Biochemist: What are the two sequences?

Structural biologist: The target is an Hpt domain-containing protein from a Calditrichota bacterium: MKNDVLNEAELRERLDNDMTLLAELAAIFREDYPPLLAKIGNAIARRDGPALQESAHTLKGAVANFYAPLAVAAAGKLEYSGKISDFSSAGEDYARLQSCIEQVQIALARLLAE

The starting design is a 68-residue minibinder: DEAREIFKSLSPREQRRVIRALIALYKIARKEERELEEQGSRDEDLIQAVEEERSEAYTLIIEFLRVR

The predicted pose of the binder on its target:
């Protein structure tokens, strides 16, 4: 359950327990994910499949780097929606992606406070 | 691609140094972005170039961290 939001053990192993590096990566993510979410939202509003696919792909990679499978799945669903230009659940999927990323942010803040 | 294969061939210590160098480039570009905003710059080509530098640095960080 907690590991579905962010797998701490995998993240620590990937970064060789370098918590300073993790803090820097988390800071970059905090600054860059809002513009990426905005691009996703705009692509949905315009029904722009390629733009949705591209922006969701980038955000998927970013959350994958923190070993956050729920966020990865949420971004991946929107990436696929863009690939096939199927916007039927895009609004609900976008809201879920936002919620998953908020949980990742909480988990990162908690991990970095330890 | 060829950049990912080169990165994959590096030791874990070398990989972390590359990631830290990309973080430094990201920070430089982000600082330039903020300075252009504070100045009220209307040089759209320069603003775009700096945004592209920042975005490219972050894209490389994302891609390279997925390589093991």
């Amino acid at each position: 359950m907690k590991n579905d939001v962010l797998n701490e053990a995998e993240l620590r192993e990937r970064l060789d327990n370098d918590m300073t590096l993790l803090a820097e990566l988390a800071a970059i993510f905090r600054e860059d994910y809002p513009p990426l979410l905005a691009k996703i939202g705009n692509a949905i509003a315009r029904r722009d499949g390629p733009a949705l696919q591209e922006s969701a792909h980038t955000l998927k990679g970013a959350v994958a780097n923190f070993y956050a499978p729920l966020a990865v799945a949420a971004a991946g669903k929107l990436e696929y929606s863009g690939k096939i230009s199927d916007f039927s659940s895009a609004g609900e999927d976008y809201a879920r992606l936002q919620s998953c990323i908020e949980q990742v942010q909480i988990a990162l803040a908690r991990l970095l406070a330890e | 691609d060829e950049a990912r294969e080169i990165f994959k061939s590096l030791s874990p210590r070398e990989q972390r140094r590359v990631i830290r160098a990309l973080i430094a480039l990201y920070k430089i570009a982000r600082k330039e972005e903020r300075e252009l905003e504070e100045q009220g710059s209307r040089d759209e080509d320069l603003i775009q170039a700096v945004e592209e530098e920042r975005s490219e640095a972050y894209t490389l960080i994302i891609e390279f961290l997925r390589v093991r």

Every structure here is computed, and each change's effect is inferred from predictions rather than measured.

Biochemist: And the site?

Structural biologist: The target offers a mostly helical surface, with hydrophobic Leu21, Leu25 and Ile28 beside acidic Asp16, Asp18, Glu24, Glu31 and Asp32. Its Arg14, Gly61, Ala62 and Asn65 lie nearby. The binder approaches with its second and third helices. The best design so far serves as each trial's template.

Biochemist: What happens with I19V and Y58A?

Structural biologist: Predicted affinity falls sharply, and no reliable pose emerges. Binder Ile19 only grazes the target, but Tyr58 rests on target Ile28 and Asp32. Losing that ring may be the larger cost, though the changes aren't separated.

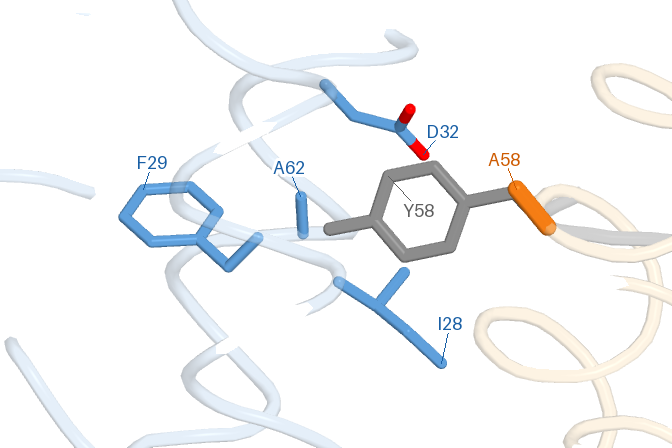
Y58A near target Ile28 and Asp32, with the old side chain gray, the new one orange and target residues blue. These views use one predicted model apiece and draw its polar contacts as dashes; the discussion ignores those that don't recur across predictions.

Biochemist: How about R34F, L65F and V67K?

Structural biologist: They are predicted to impair binding. Binder Phe34 finds no lasting partner. Phe65 adds packing on target Arg14 and Leu15 but loses leucine's backbone hydrogen bond to Arg14, while Lys67 pairs with target Glu10. The added contacts don't explain the decline.

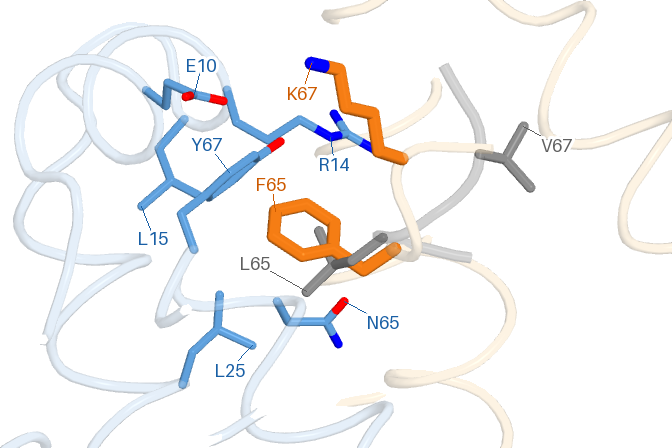
L65F and V67K near target Glu10, Arg14, Leu15, Leu25 and Asn65.

Biochemist: And P12R with F64Y?

Structural biologist: Predicted affinity rises. Unlike proline, binder Arg12 reaches the target, forming a salt bridge with Asp16 and hydrogen bonds to the backbone of Glu13 and Arg14, despite the latter's positive charge. Binder Arg16 also gains target Asp18. Tyr64 stays marginal, so the new arginine is the likelier cause. Both changes enter the template.

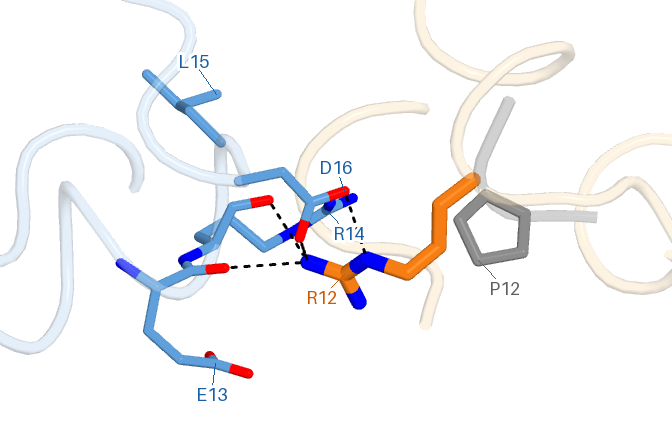
P12R near target Glu13, Arg14 and Asp16.

Biochemist: What do Y26F and I62N do?

Structural biologist: The pair is predicted to impair binding severely. Binder Phe26 still covers target Ile28 but lacks the hydroxyl that bonds to Asp32. Binder Asn62 hydrogen-bonds to target Asn65 but loses Gly61, where a nonpolar side chain may fit better.

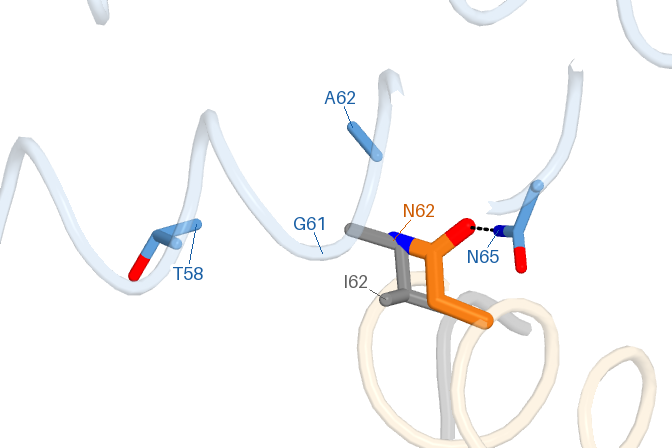
I62N near target Gly61, Ala62 and Asn65.

Biochemist: Suppose we try Y26K, Y64F and L65F?

Structural biologist: Predicted affinity falls steeply. Binder Lys26 replaces tyrosine's packing and hydrogen bond on target Asp32 with a salt bridge. Phe64 remains peripheral, and Phe65 adds packing while binder Ile62 loses its backbone bond to target Asn65. Charge may be a poor substitute for the ring.

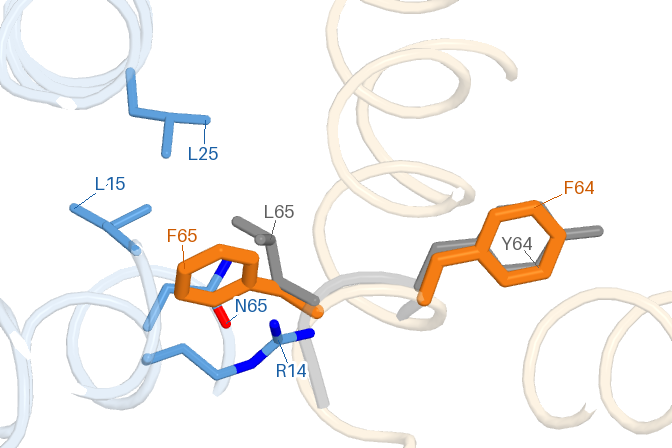
L65F and Y64F near target Arg14, Leu15, Leu25 and Asn65.

Biochemist: What about R20N and I23M?

Structural biologist: There is a large fall in predicted affinity. Binder Met23 keeps isoleucine's partners, target Glu24, Leu25 and Ile28. The short, neutral Asn20 loses target Asp18 and Leu21, and binder Arg12 and Arg16 shed polar contacts too, suggesting that the arginines support one another.

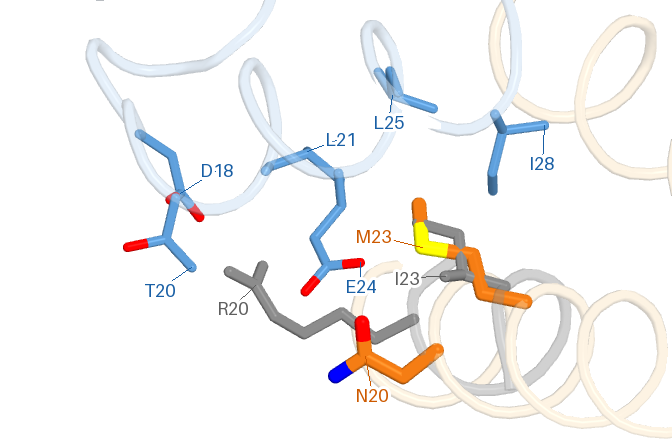
I23M and R20N near target Asp18, Leu21, Glu24, Leu25 and Ile28.

Biochemist: Then R34P, I62N and R66H?

Structural biologist: These are predicted to impair binding badly, leaving no dependable pose. Binder Arg66 is marginal, but the template's Arg34 pairs with target Glu31. Proline removes that charge and could distort helix 2, while Asn62 again replaces a packing residue.

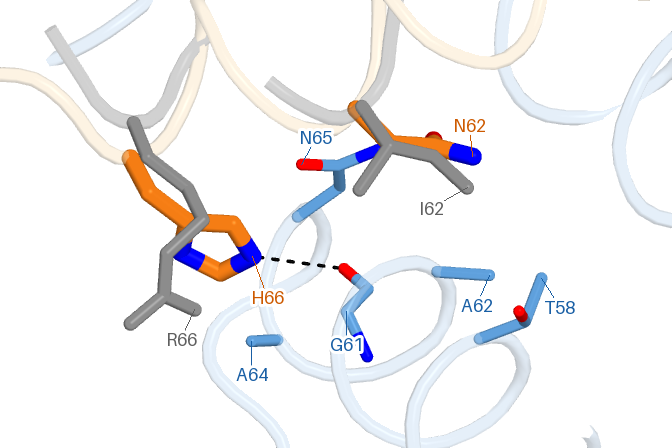
I62N and R66H near target Gly61, Ala62, Ala64 and Asn65.

Biochemist: How do R16E, R34M and R54I fare?

Structural biologist: Predicted affinity falls a long way, and the binder's placement is uncertain. The three arginines pair with target Asp16 and Asp18, Glu31, and Asp32, respectively. None of the replacements can do that, and the glutamate probably repels the aspartates.

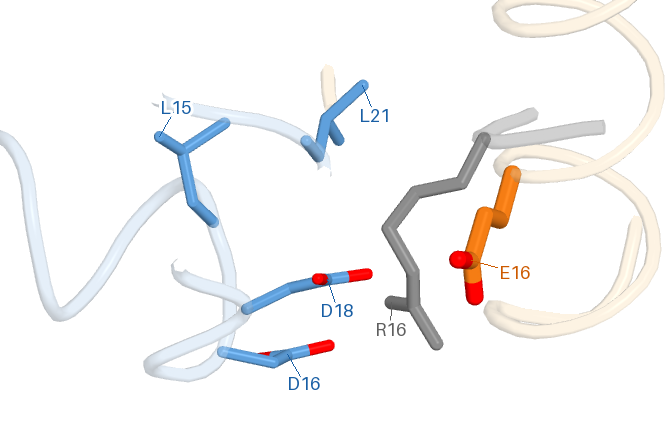
R16E near target Asp16, Asp18 and Leu21.

Biochemist: And R16K with Y26I?

Structural biologist: They are predicted to impair binding, and the pose shifts. Binder Lys16 keeps target Asp18 but loses Asp16 and Leu21; Ile26 keeps target Ile28 but loses Asp32. Arginine's broad, charged tip may span two aspartates better than lysine's.

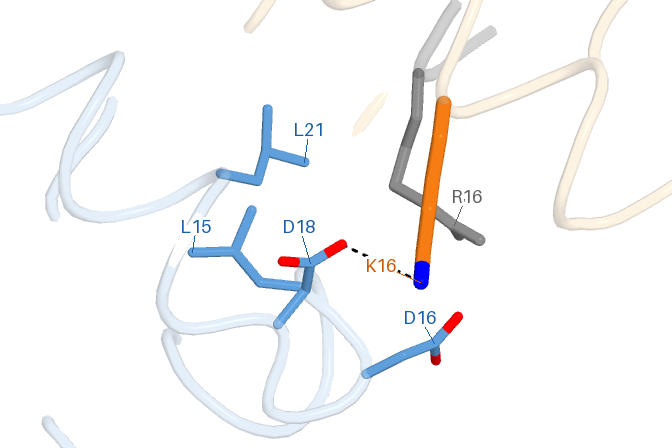
R16K near target Asp16, Asp18 and Leu21.

Biochemist: What follows from R12Y, Y26F and R30F?

Structural biologist: Predicted affinity falls greatly, with no trustworthy pose. The changes remove the binder groups that bond to target Asp16, Asp32 and Glu31, respectively. Aromatic bulk probably cannot replace those polar links.

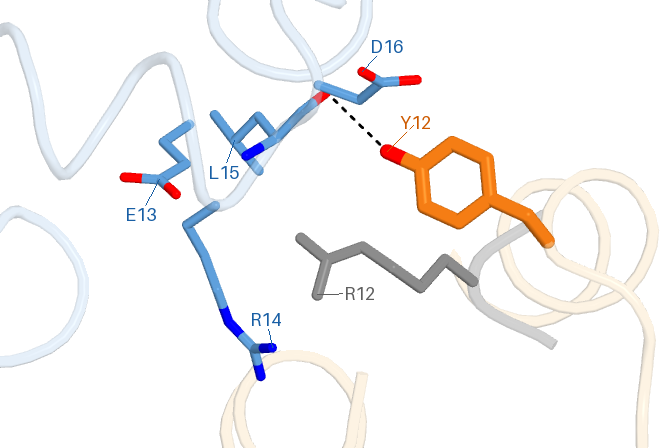
R12Y near target Glu13, Arg14 and Asp16.

Biochemist: How about R16M and R20H?

Structural biologist: Together they are predicted to impair binding markedly. Binder Met16 lies against target Leu15 and Leu21, and His20 hydrogen-bonds to target Asp18, but both positions lose their salt bridges. This acidic loop seems to need positive charge.

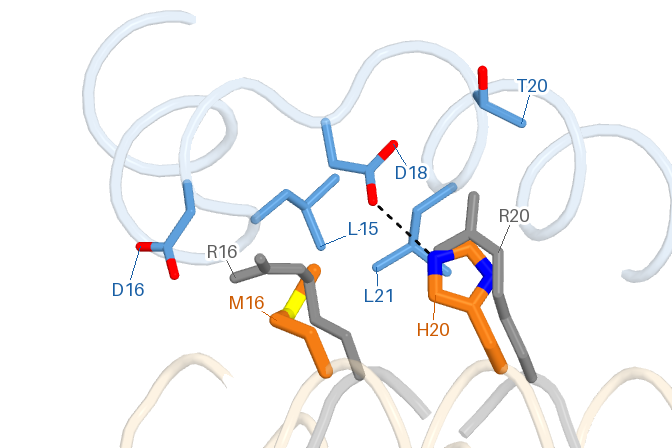
R16M and R20H near target Leu15, Asp16, Asp18 and Leu21.

Biochemist: What of S55R, R66L and R68P?

Structural biologist: This set is predicted to improve binding and joins the template. Binder Pro68 gives up a salt bridge with target Glu13 but removes a positive charge near target Arg14, which now hydrogen-bonds to binder Gln15. Leu66 only brushes the target, and Arg55 approaches the like-charged target Lys39. Reduced repulsion at Arg14 is plausible, but no change is isolated.

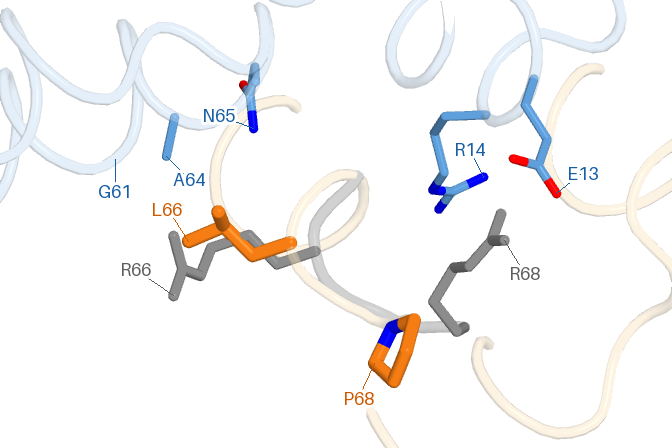
R66L and R68P near target Glu13, Arg14, Gly61, Ala64 and Asn65.

Biochemist: And I19L, R54H and V67G?

Structural biologist: Predicted affinity falls sharply, without a credible pose. Binder Ile19 only skims target Leu21 and Leu25. Shorter, mostly neutral histidine is unlikely to keep Arg54's salt bridge to target Asp32, and glycine may loosen the tail where Val67 makes a backbone bond with target Arg14.

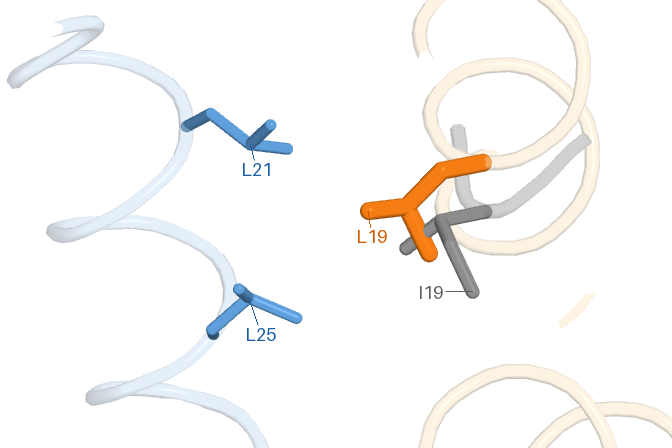
I19L near target Leu21 and Leu25.

Biochemist: What happens with I23V, R34Q and Y58W?

Structural biologist: They are predicted to impair binding severely. The smaller binder Val23 loses target Leu25, and Gln34 loses target Glu31. Trp58 additionally reaches target Phe29 and Ala62, but several backbone hydrogen bonds disappear elsewhere, perhaps because the larger ring disturbs the fit.

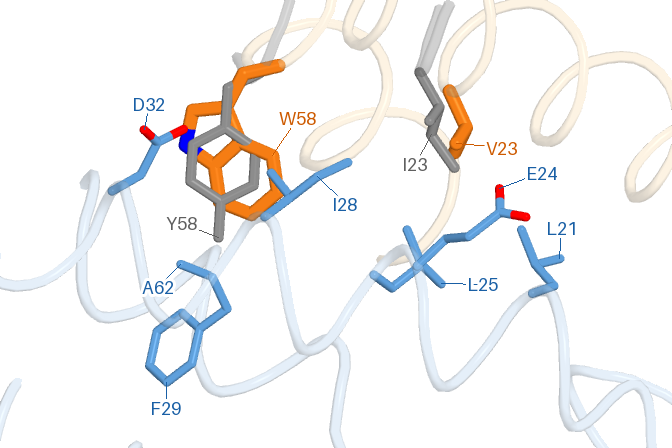
Y58W and I23V near target Leu25, Ile28, Phe29, Asp32 and Ala62.

Biochemist: And R16K with L65V?

Structural biologist: The fall in predicted affinity is large. Binder Lys16 again misses target Asp16. Val65 keeps target Leu25 and Asn65 and gains a backbone bond to Arg14, but binder Ile62 loses its own to target Asn65. Either change could be responsible.

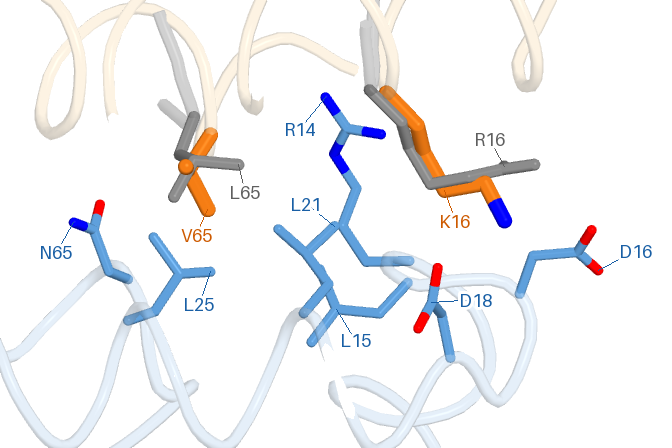
R16K and L65V near target Arg14, Asp16, Asp18, Leu25 and Asn65.

Biochemist: What about I6W, R54H and V67G?

Structural biologist: Predicted affinity falls steeply, and the pose is unresolved. Binder Ile6, in helix 1, has no regular target partner. R54H and V67G recur from an earlier trial with the same outcome, casting suspicion on that pair without separating them.

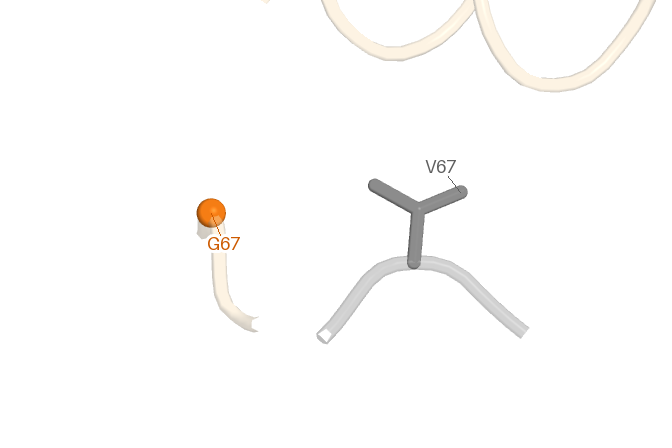
V67G laid onto the template's pose, with no target residue close enough to draw.

Biochemist: Which design comes out best?

Structural biologist: The one carrying P12R, F64Y, S55R, R66L and R68P: DEAREIFKSLSRREQRRVIRALIALYKIARKEERELEEQGSRDEDLIQAVEEERREAYTLIIEYLLVP

Its predicted affinity is far above the starting design's, and its interface is modelled with confidence.

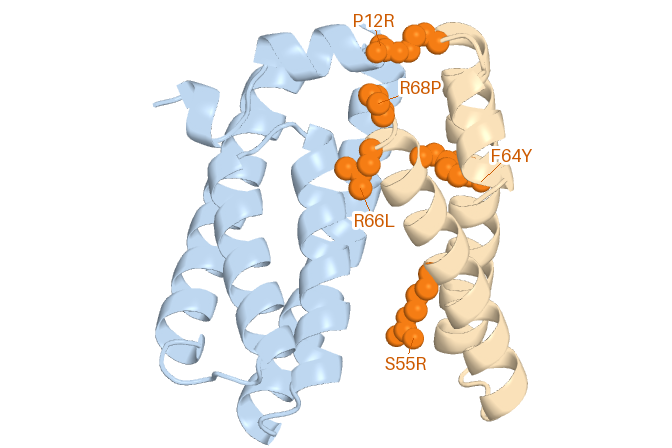
The final complex, with the target pale blue, the binder pale orange and changed side chains as orange spheres.

Biochemist: So what does this target want?

Structural biologist: The predictions favor a hydrophobic center bordered by positive charge, though combined changes leave individual roles uncertain. Binder Ile23, Ile62 and Leu65 supply medium-sized nonpolar side chains against target Leu25, Ile28, Gly61 and Ala62. Binder Tyr26 and Tyr58 cover target Ile28 and Asp32, with Tyr26 adding a hydrogen bond.

Around them, binder Arg16 and Arg20 meet the target's Asp16–Asp18 loop, and Arg12 bonds to the adjacent backbone. Binder Lys27 pairs with target Glu24, Arg30 and Arg34 with Glu31, and Arg54 with Asp32. The predictions disfavor neutralizing or reversing those charges, substituting lysine at binder position 16, and resizing the central side chains. They may also favor keeping positive charge off the binder's tail, beside target Arg14.